Q: The target is the plasmid stabilization system protein from Methanobrevibacter cuticularis.

Target sequence: MLINLKKDISFKIKVYPQVDKFLKRLSKKDPLNLKQVMGSIREIEKEPYKYGFIQGSVKARKKRKGDYRIIYMVDDSTNPPEILIFQAEHRKKVYKNIEDLL

Starting nanobody, numbered sequentially like the target: QVQLQESGGGLVQAGGSLRLSCAASGNVDGIFGMGWYRQAPGKERELVAGITKYGVTDYADSVKGRFTISRDNAKNTVYLQMNSLKPEDTAVYYCAVSWSLLMEYEDDADYWGQGTQVTVSS

Predicted starting complex, target first:
């Protein structure tokens, strides 16, 4: 099989409640930044293993776009596999409480 | 295990308008992307418009300014308002949903409707 993992793997996106609230707030107050964050989620979906782990974790990964960081994990134990979005906020606030999410 | 019920297709004269609707039912928790693809005879299926659960939209260049996608999350229903229709918009239009974002590739959707014919006469 040729390596084209994007075509062979479909992921389910799950956002945690704090991310859902954040995205809903952006949809009302800041649609340009919402579009930027959604673009970042699209990039994660295309290449979910591309981005490195946060310090102190073997599960949680970070992706940065502009001043926003997305903290996420890939869960391969499910069918379809899942991308779990834990945080998606201004980068200086993103690492708070990540241990509690894992 | 998602069922899609499409409506609103038909025959219309060039310059006219149609509104497509698609309601999702079944195991709908977790639907992230909803949207519309179309396929004209002899052509590949292409994304027309997509919308995320948070309202971010994407449109094919050929329909920008003429088509508007919208979504009612409480009803799990997606709409396509098609204005200023042209004969080249003639196609079967397919409702599509995804656990993730709809992208321009046809294999990015997880569930498909049966399709509704839109025919635009000159």
């Amino acid at each position: 099989m040729l390596i084209n993992l994007k075509k062979d793997i479909s992921f389910k996106i799950k956002v945690y409640p704090q991310v859902d609230k954040f995205l809903k707030r952006l949809s009302k107050k800041d649609p340009l930044n919402l579009k930027q964050v959604m673009g970042s989620i699209r990039e994660i979906e295309k290449e979910p293993y591309k981005y490195g782990f946060i310090q102190g974790s073997v599960k949680a990964r970070k992706k940065r776009k502009g001043d926003y960081r997305i903290i996420y994990m890939v869960d391969d134990s499910t069918n379809p596999p899942e991308i779990l979005i834990f945080q998606a906020e201004h980068r200086k606030k993103v690492y708070k409480n990540i241990e509690d999410l894992l | 295990q998602v069922q899609l019920q499409e409506s609103g297709g038909g025959l219309v004269q060039a310059g006219g308008s149609l509104r497509l609707s698609c309601a999702a039912s079944g195991n709908v928790d977790g639907i992230f992307g909803m949207g519309w693809y179309r396929q004209a005879p002899g052509k590949e299926r292409e994304l027309v418009a997509g919308i995320t659960k948070y309202g971010v939209t994407d449109y094919a260049d050929s329909v920008k300014g003429r088509f508007t996608i919208s979504r009612d999350n409480a009803k799990n229903t997606v709409y396509l308002q098609m204005n200023s229709l042209k004969p080249e918009d003639t196609a079967v239009y397919y409702c599509a949903v995804s656990w993730s974002l709809l992208m321009e590739y046809e294999d990015d959707a997880d569930y498909w409707g049966q399709g509704t014919q839109v025919t635009v006469s000159s």

A: All structures and binding outcomes here are predictions from modeled complexes, not measurements.

Q: The starting nanobody is our reference, the design to beat, and the first step is D29S+D58T. Its D29 grazes target K12, and D58 forms a salt bridge with target R42. Does the pair help or harm binding?

A: It harms predicted binding, and no reliable pose emerges. Threonine cannot replace the charge pairing with R42, a plausible cause, though D29S may also contribute.

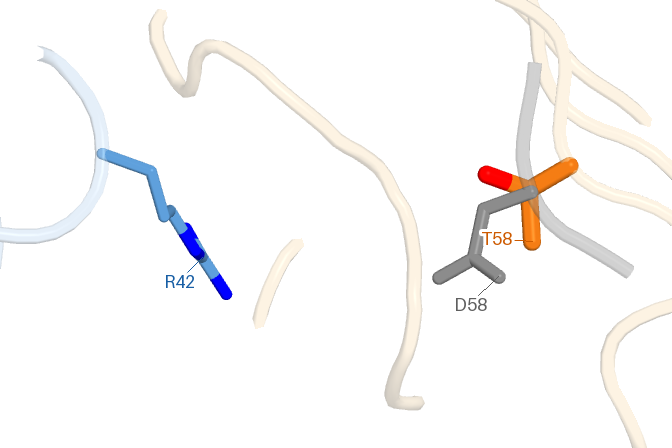
D58T is shown near target R42, with the old side chain gray, the new one orange and target residues blue. Only one of the repeated predictions is pictured each time, with dashes for its possible hydrogen bonds; the text goes by what most predictions agree on, which may be fewer bonds.

Q: Next is V56M+W99L. V56 in CDR2 rests on target L34, K35 and M38. W99 in CDR3 packs against target K12 and shares a backbone hydrogen bond with I13. Does this raise binding?

A: No, it lowers predicted binding. M56 keeps the same partners, but L99 only brushes target I13 and K14. The pose shifts, and nanobody F32 and T52 lose target M38. The missing ring may be responsible, but the two substitutions can't be separated.

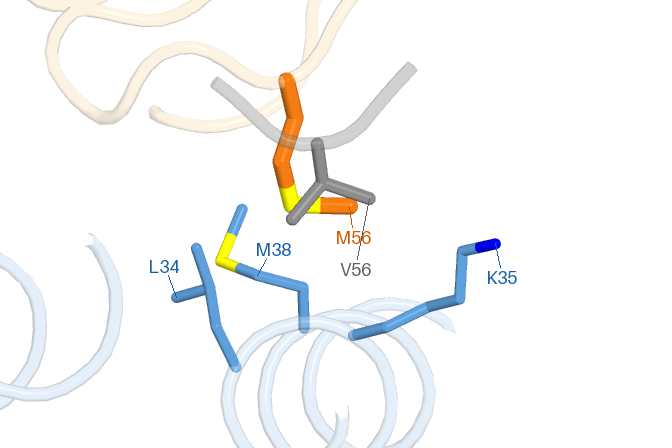
V56M is shown with target L34, K35 and M38.

Q: Would W99Y alone, keeping an aromatic ring against target K12, disrupt binding?

A: Yes, modeled binding is weaker. Tyrosine retains both the K12 packing and the backbone bond to target I13, while neighboring CDR3 contacts rearrange. Perhaps tryptophan's broader ring supports the loop better.

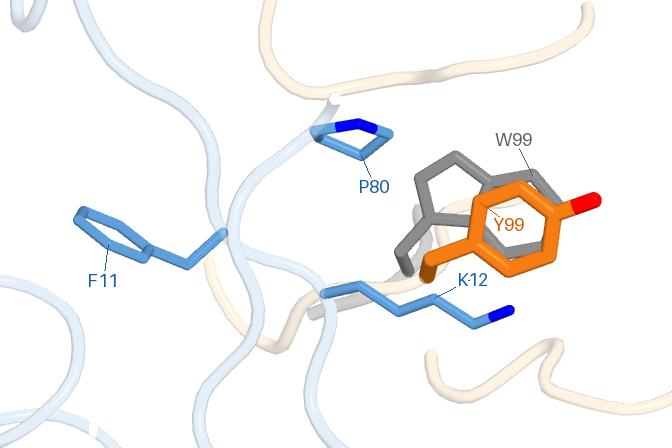
W99Y is shown with target F11, K12 and P80.

Q: L101 in CDR3 packs against target R42. Does L101D help or harm?

A: It harms predicted binding badly, leaving no dependable pose. Aspartate might seem a match for arginine, but target M38, I41 and E45 are also close. A negative charge probably sits poorly between nonpolar groups and another acid.

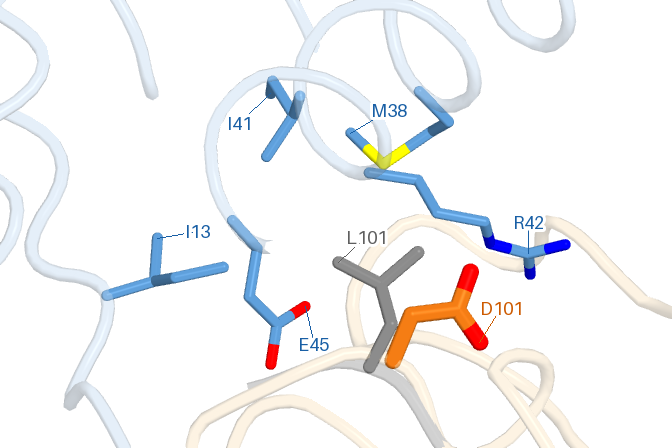
L101D, overlaid on the reference pose, is shown with target I13, M38, I41, R42 and E45.

Q: S100 in CDR3 touches target I13 and E45 and hydrogen-bonds to the latter. Does S100L raise binding?

A: It doesn't; predicted binding falls sharply, and the complex becomes uncertain. Leucine is probably too bulky for this space.

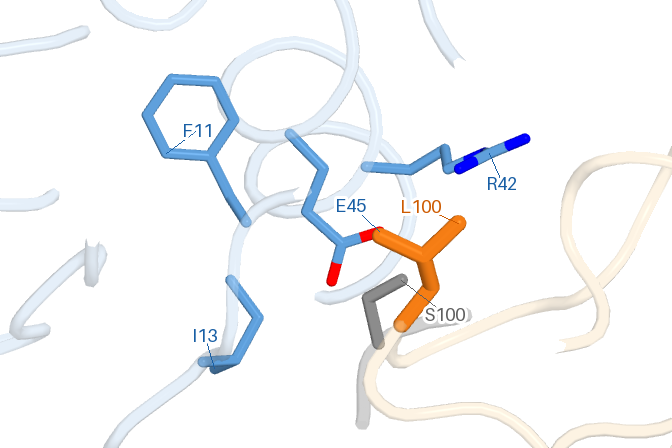
S100L is shown with target F11, I13, R42 and E45.

Q: Would W99A, removing the ring that lies on target K12, disrupt binding?

A: Yes, severely in the model, with no convincing pose. Alanine can still make backbone hydrogen bonds, so the large side chain itself seems to matter, perhaps by holding the loop against the target's strand.

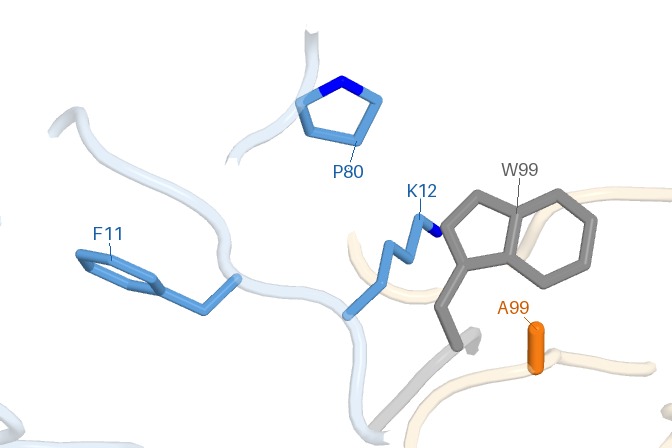
W99A is shown with target F11, K12 and P80.

Q: Take S100T+M103N. S100 meets target I13 and E45, and M103, also in CDR3, lies along target R42, E45 and K46. Help or harm?

A: The predicted harm is large, and the nanobody finds no clear placement. Asparagine is shorter and more polar than methionine and may cover those long side chains poorly, but this step cannot assign the blame.

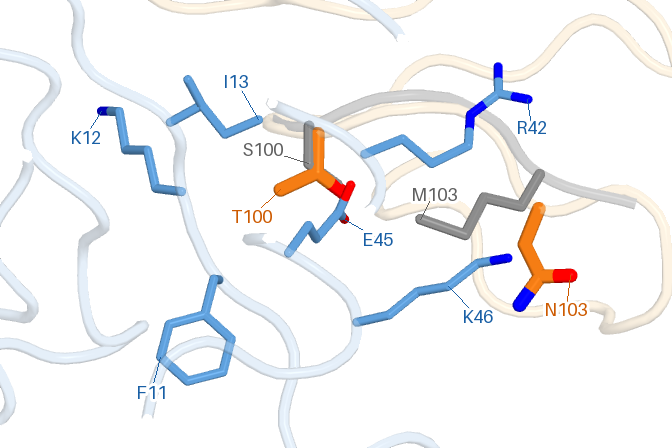
S100T+M103N, overlaid on the reference pose, is shown with target I13, R42, E45 and K46.

Q: Does L101S raise binding, with a small, uncharged residue replacing the leucine on target R42?

A: No, expected binding drops steeply, again without a trustworthy pose. Since serine and aspartate both fare badly, the loss of nonpolar bulk is a likelier explanation than charge alone.

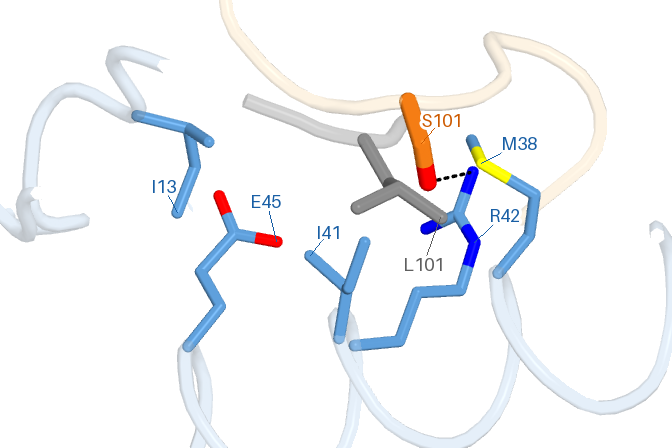
L101S is shown with target I13, M38, I41, R42 and E45.

Q: Would F32L+S100A disrupt binding? F32 in CDR1 packs on target I13 and M38, and S100 supplies that hydrogen bond to target E45.

A: No, it enhances predicted binding and becomes the reference. L32 keeps I13 but leaves M38, which nanobody L101 now touches. A100 still meets I13 and E45, without the hydrogen bond. Nanobody K53 gains a salt bridge to target D20, though it also nears the like-charged K24. Smaller side chains may let the loops settle better, but neither substitution earns the credit alone.

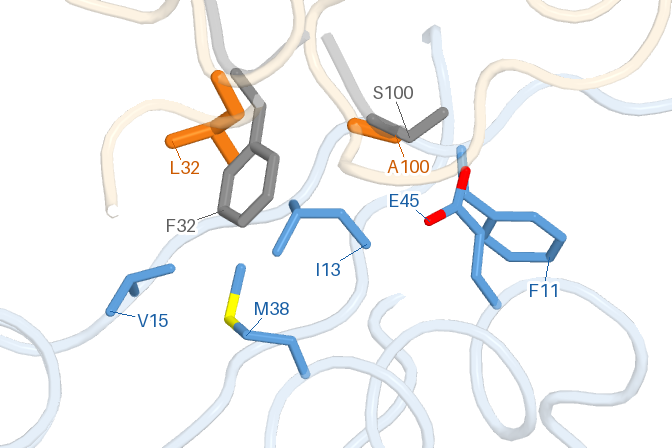
F32L+S100A is shown with target I13, V15, M38 and E45.

Q: Y105 in CDR3 has no consistent contact with the target. Does Y105R help or harm?

A: It helps, by prediction, and is carried into the reference. R105 only skims target K6, itself positive, so the contacts don't explain the gain.

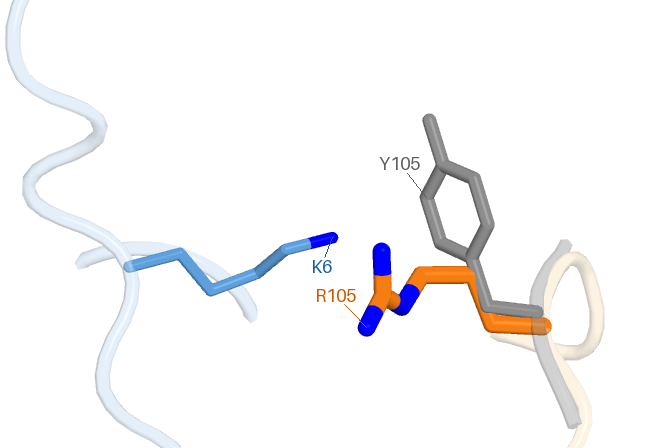
Y105R is shown with target K6.

Q: In this reference, A100 packs against target I13. Does A100T raise binding?

A: It doesn't; modeled binding is about flat, so alanine stays. Threonine keeps the I13 contact, suggesting room for a little more bulk. That casts suspicion on M103N in the earlier pair, although the surrounding sequence has since changed.

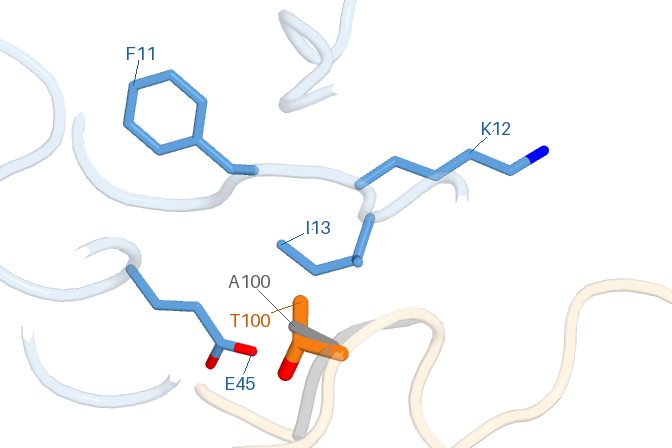
A100T is shown with target F11, K12, I13 and E45.

Q: Would K53R+D107S disrupt binding? K53 in CDR2 pairs with target D20 close to K24, while D107 in CDR3 has no lasting target contact.

A: Yes, predicted binding declines. R53 keeps both the salt bridge and the like-charged neighbor, S107 grazes target S10, and nanobody R105 picks up target D8. These contacts offer no clear reason for the decline.

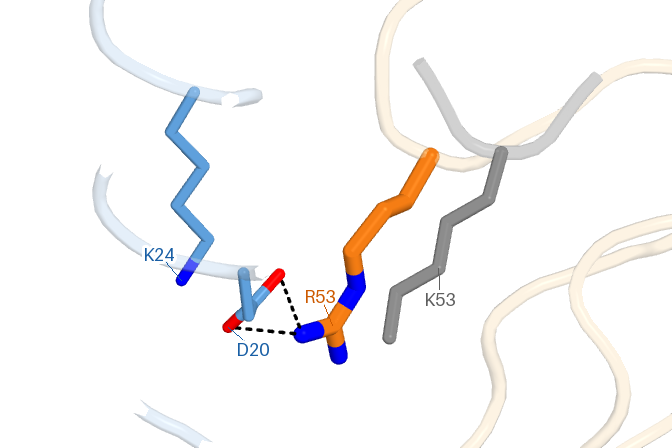
K53R is shown with target D20 and K24.

Q: Now Y54H+D110M. Y54 in CDR2 hydrogen-bonds to target D20 and packs among D20, L23, K24, L34 and M38. D110 in CDR3 lightly touches target S10. Does the pair help or harm?

A: It does heavy harm in the prediction, and no pose is credible. Histidine probably lacks the reach and nonpolar surface to fill tyrosine's place, though D110M could matter too.

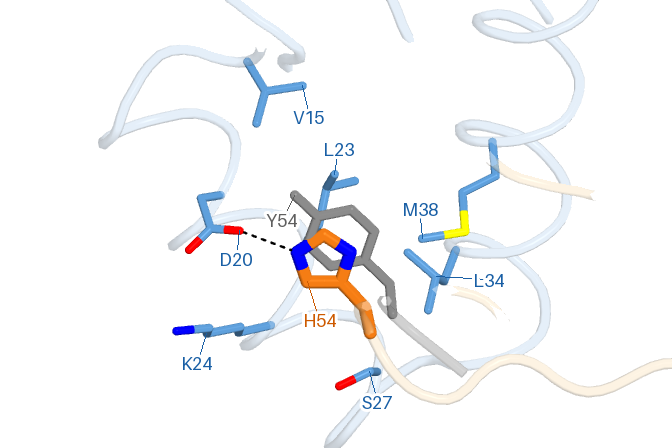
Y54H is shown with target D20, L23, K24, L34 and M38.

Q: L32F+D110A restores phenylalanine where L32 meets target I13 and trims the aspartate beside target S10. Does it raise binding?

A: No, computed binding is far lower. F32 still touches I13, but A110 has no stable contact and the pose moves. Nanobody W99 loses its backbone bond to I13, and target R42 trades nanobody D58 for E104 and D108. The new salt bridges apparently don't compensate, and either substitution could drive the shift.

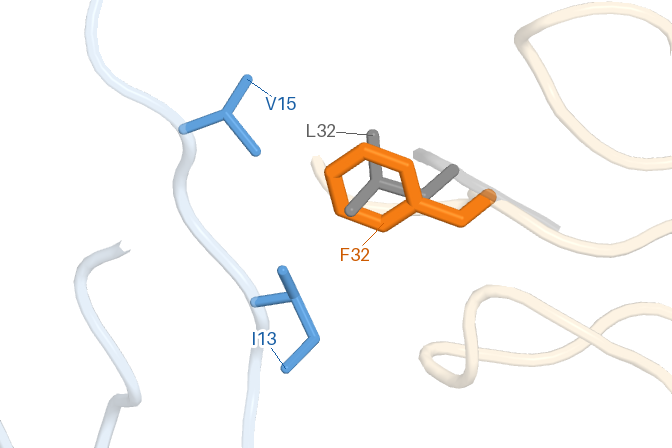
L32F is shown with target I13 and V15.

Q: Would Y54F disrupt binding? It keeps the ring and removes the hydroxyl that bonds to target D20.

A: Yes, predicted binding suffers greatly, with no well-defined pose. Only the hydroxyl differs, which suggests that its hydrogen bond is an important anchor.

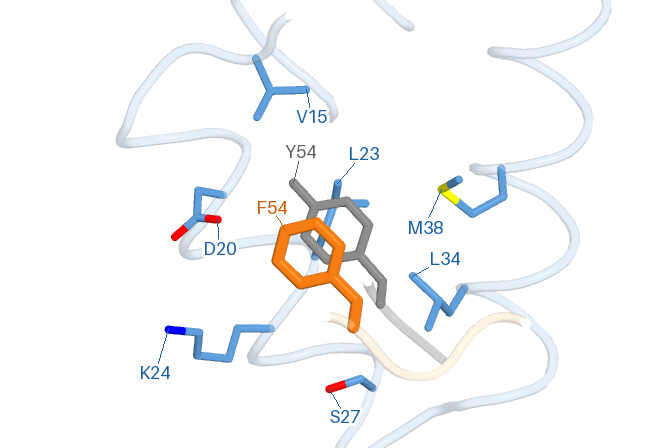
Y54F is shown with target D20, L23, K24, L34 and M38.

Q: L101 now packs on target M38 and I41, with backbone hydrogen bonds to R42 and E45. Does L101F help or harm?

A: It helps predicted binding and becomes the reference. F101 keeps those contacts and also reaches target V15. The larger ring probably fills this nonpolar patch more completely, consistent with the poor showing of serine and aspartate.

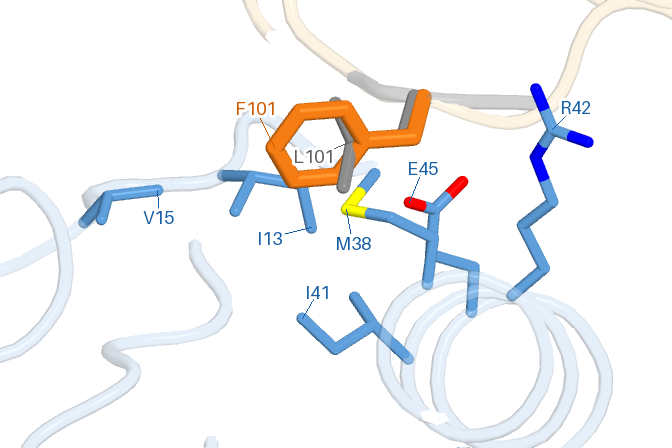
L101F is shown with target I13, V15, M38, I41, R42 and E45.

Q: Which design is best overall?

A: The one carrying F32L+S100A+L101F+Y105R. It is predicted to bind far better than the starting nanobody, with a confidently modeled interface.

Its sequence is: QVQLQESGGGLVQAGGSLRLSCAASGNVDGILGMGWYRQAPGKERELVAGITKYGVTDYADSVKGRFTISRDNAKNTVYLQMNSLKPEDTAVYYCAVSWAFLMEREDDADYWGQGTQVTVSS

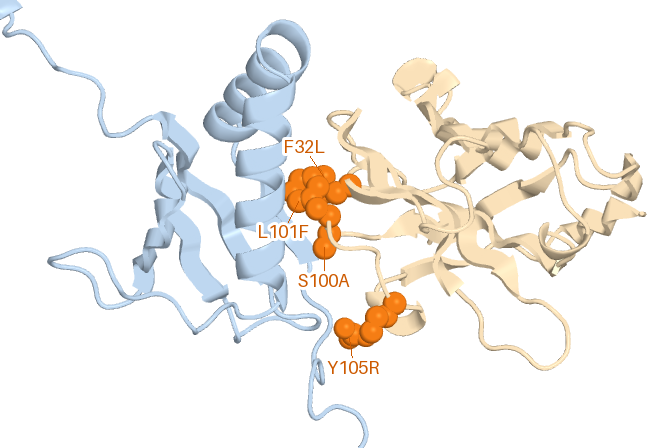
The final complex shows the target in pale blue, the nanobody in pale orange and the side chains changed from the start as orange spheres.

Q: What does this target want from a binder?

A: The predictions favor large side chains at three nanobody positions. Tyrosine at 54 packs against the target's helical surface and hydrogen-bonds to D20. Tryptophan at 99 lies on target K12 while its backbone pairs with I13. Phenylalanine at 101 covers target V15, M38 and I41. Beside target I13, position 100 suits something small, and leucine at 32 is favored together with alanine there.

Around this core, the best model has nanobody T52 and V56 on target M38, and L102 along target R42, E45 and K46. Salt bridges join nanobody K53, D58, E104 and D108 to target D20, R42, K46 and K7, respectively, though no step isolates their value. Arginine at 105 is favored for unclear reasons.

The predictions argue against removing the hydroxyl at 54, shrinking 99, putting leucine at 100 or placing a small polar residue at 101. Replacing D58, M103 or D110 also calls for caution, although the evidence there comes only from paired substitutions.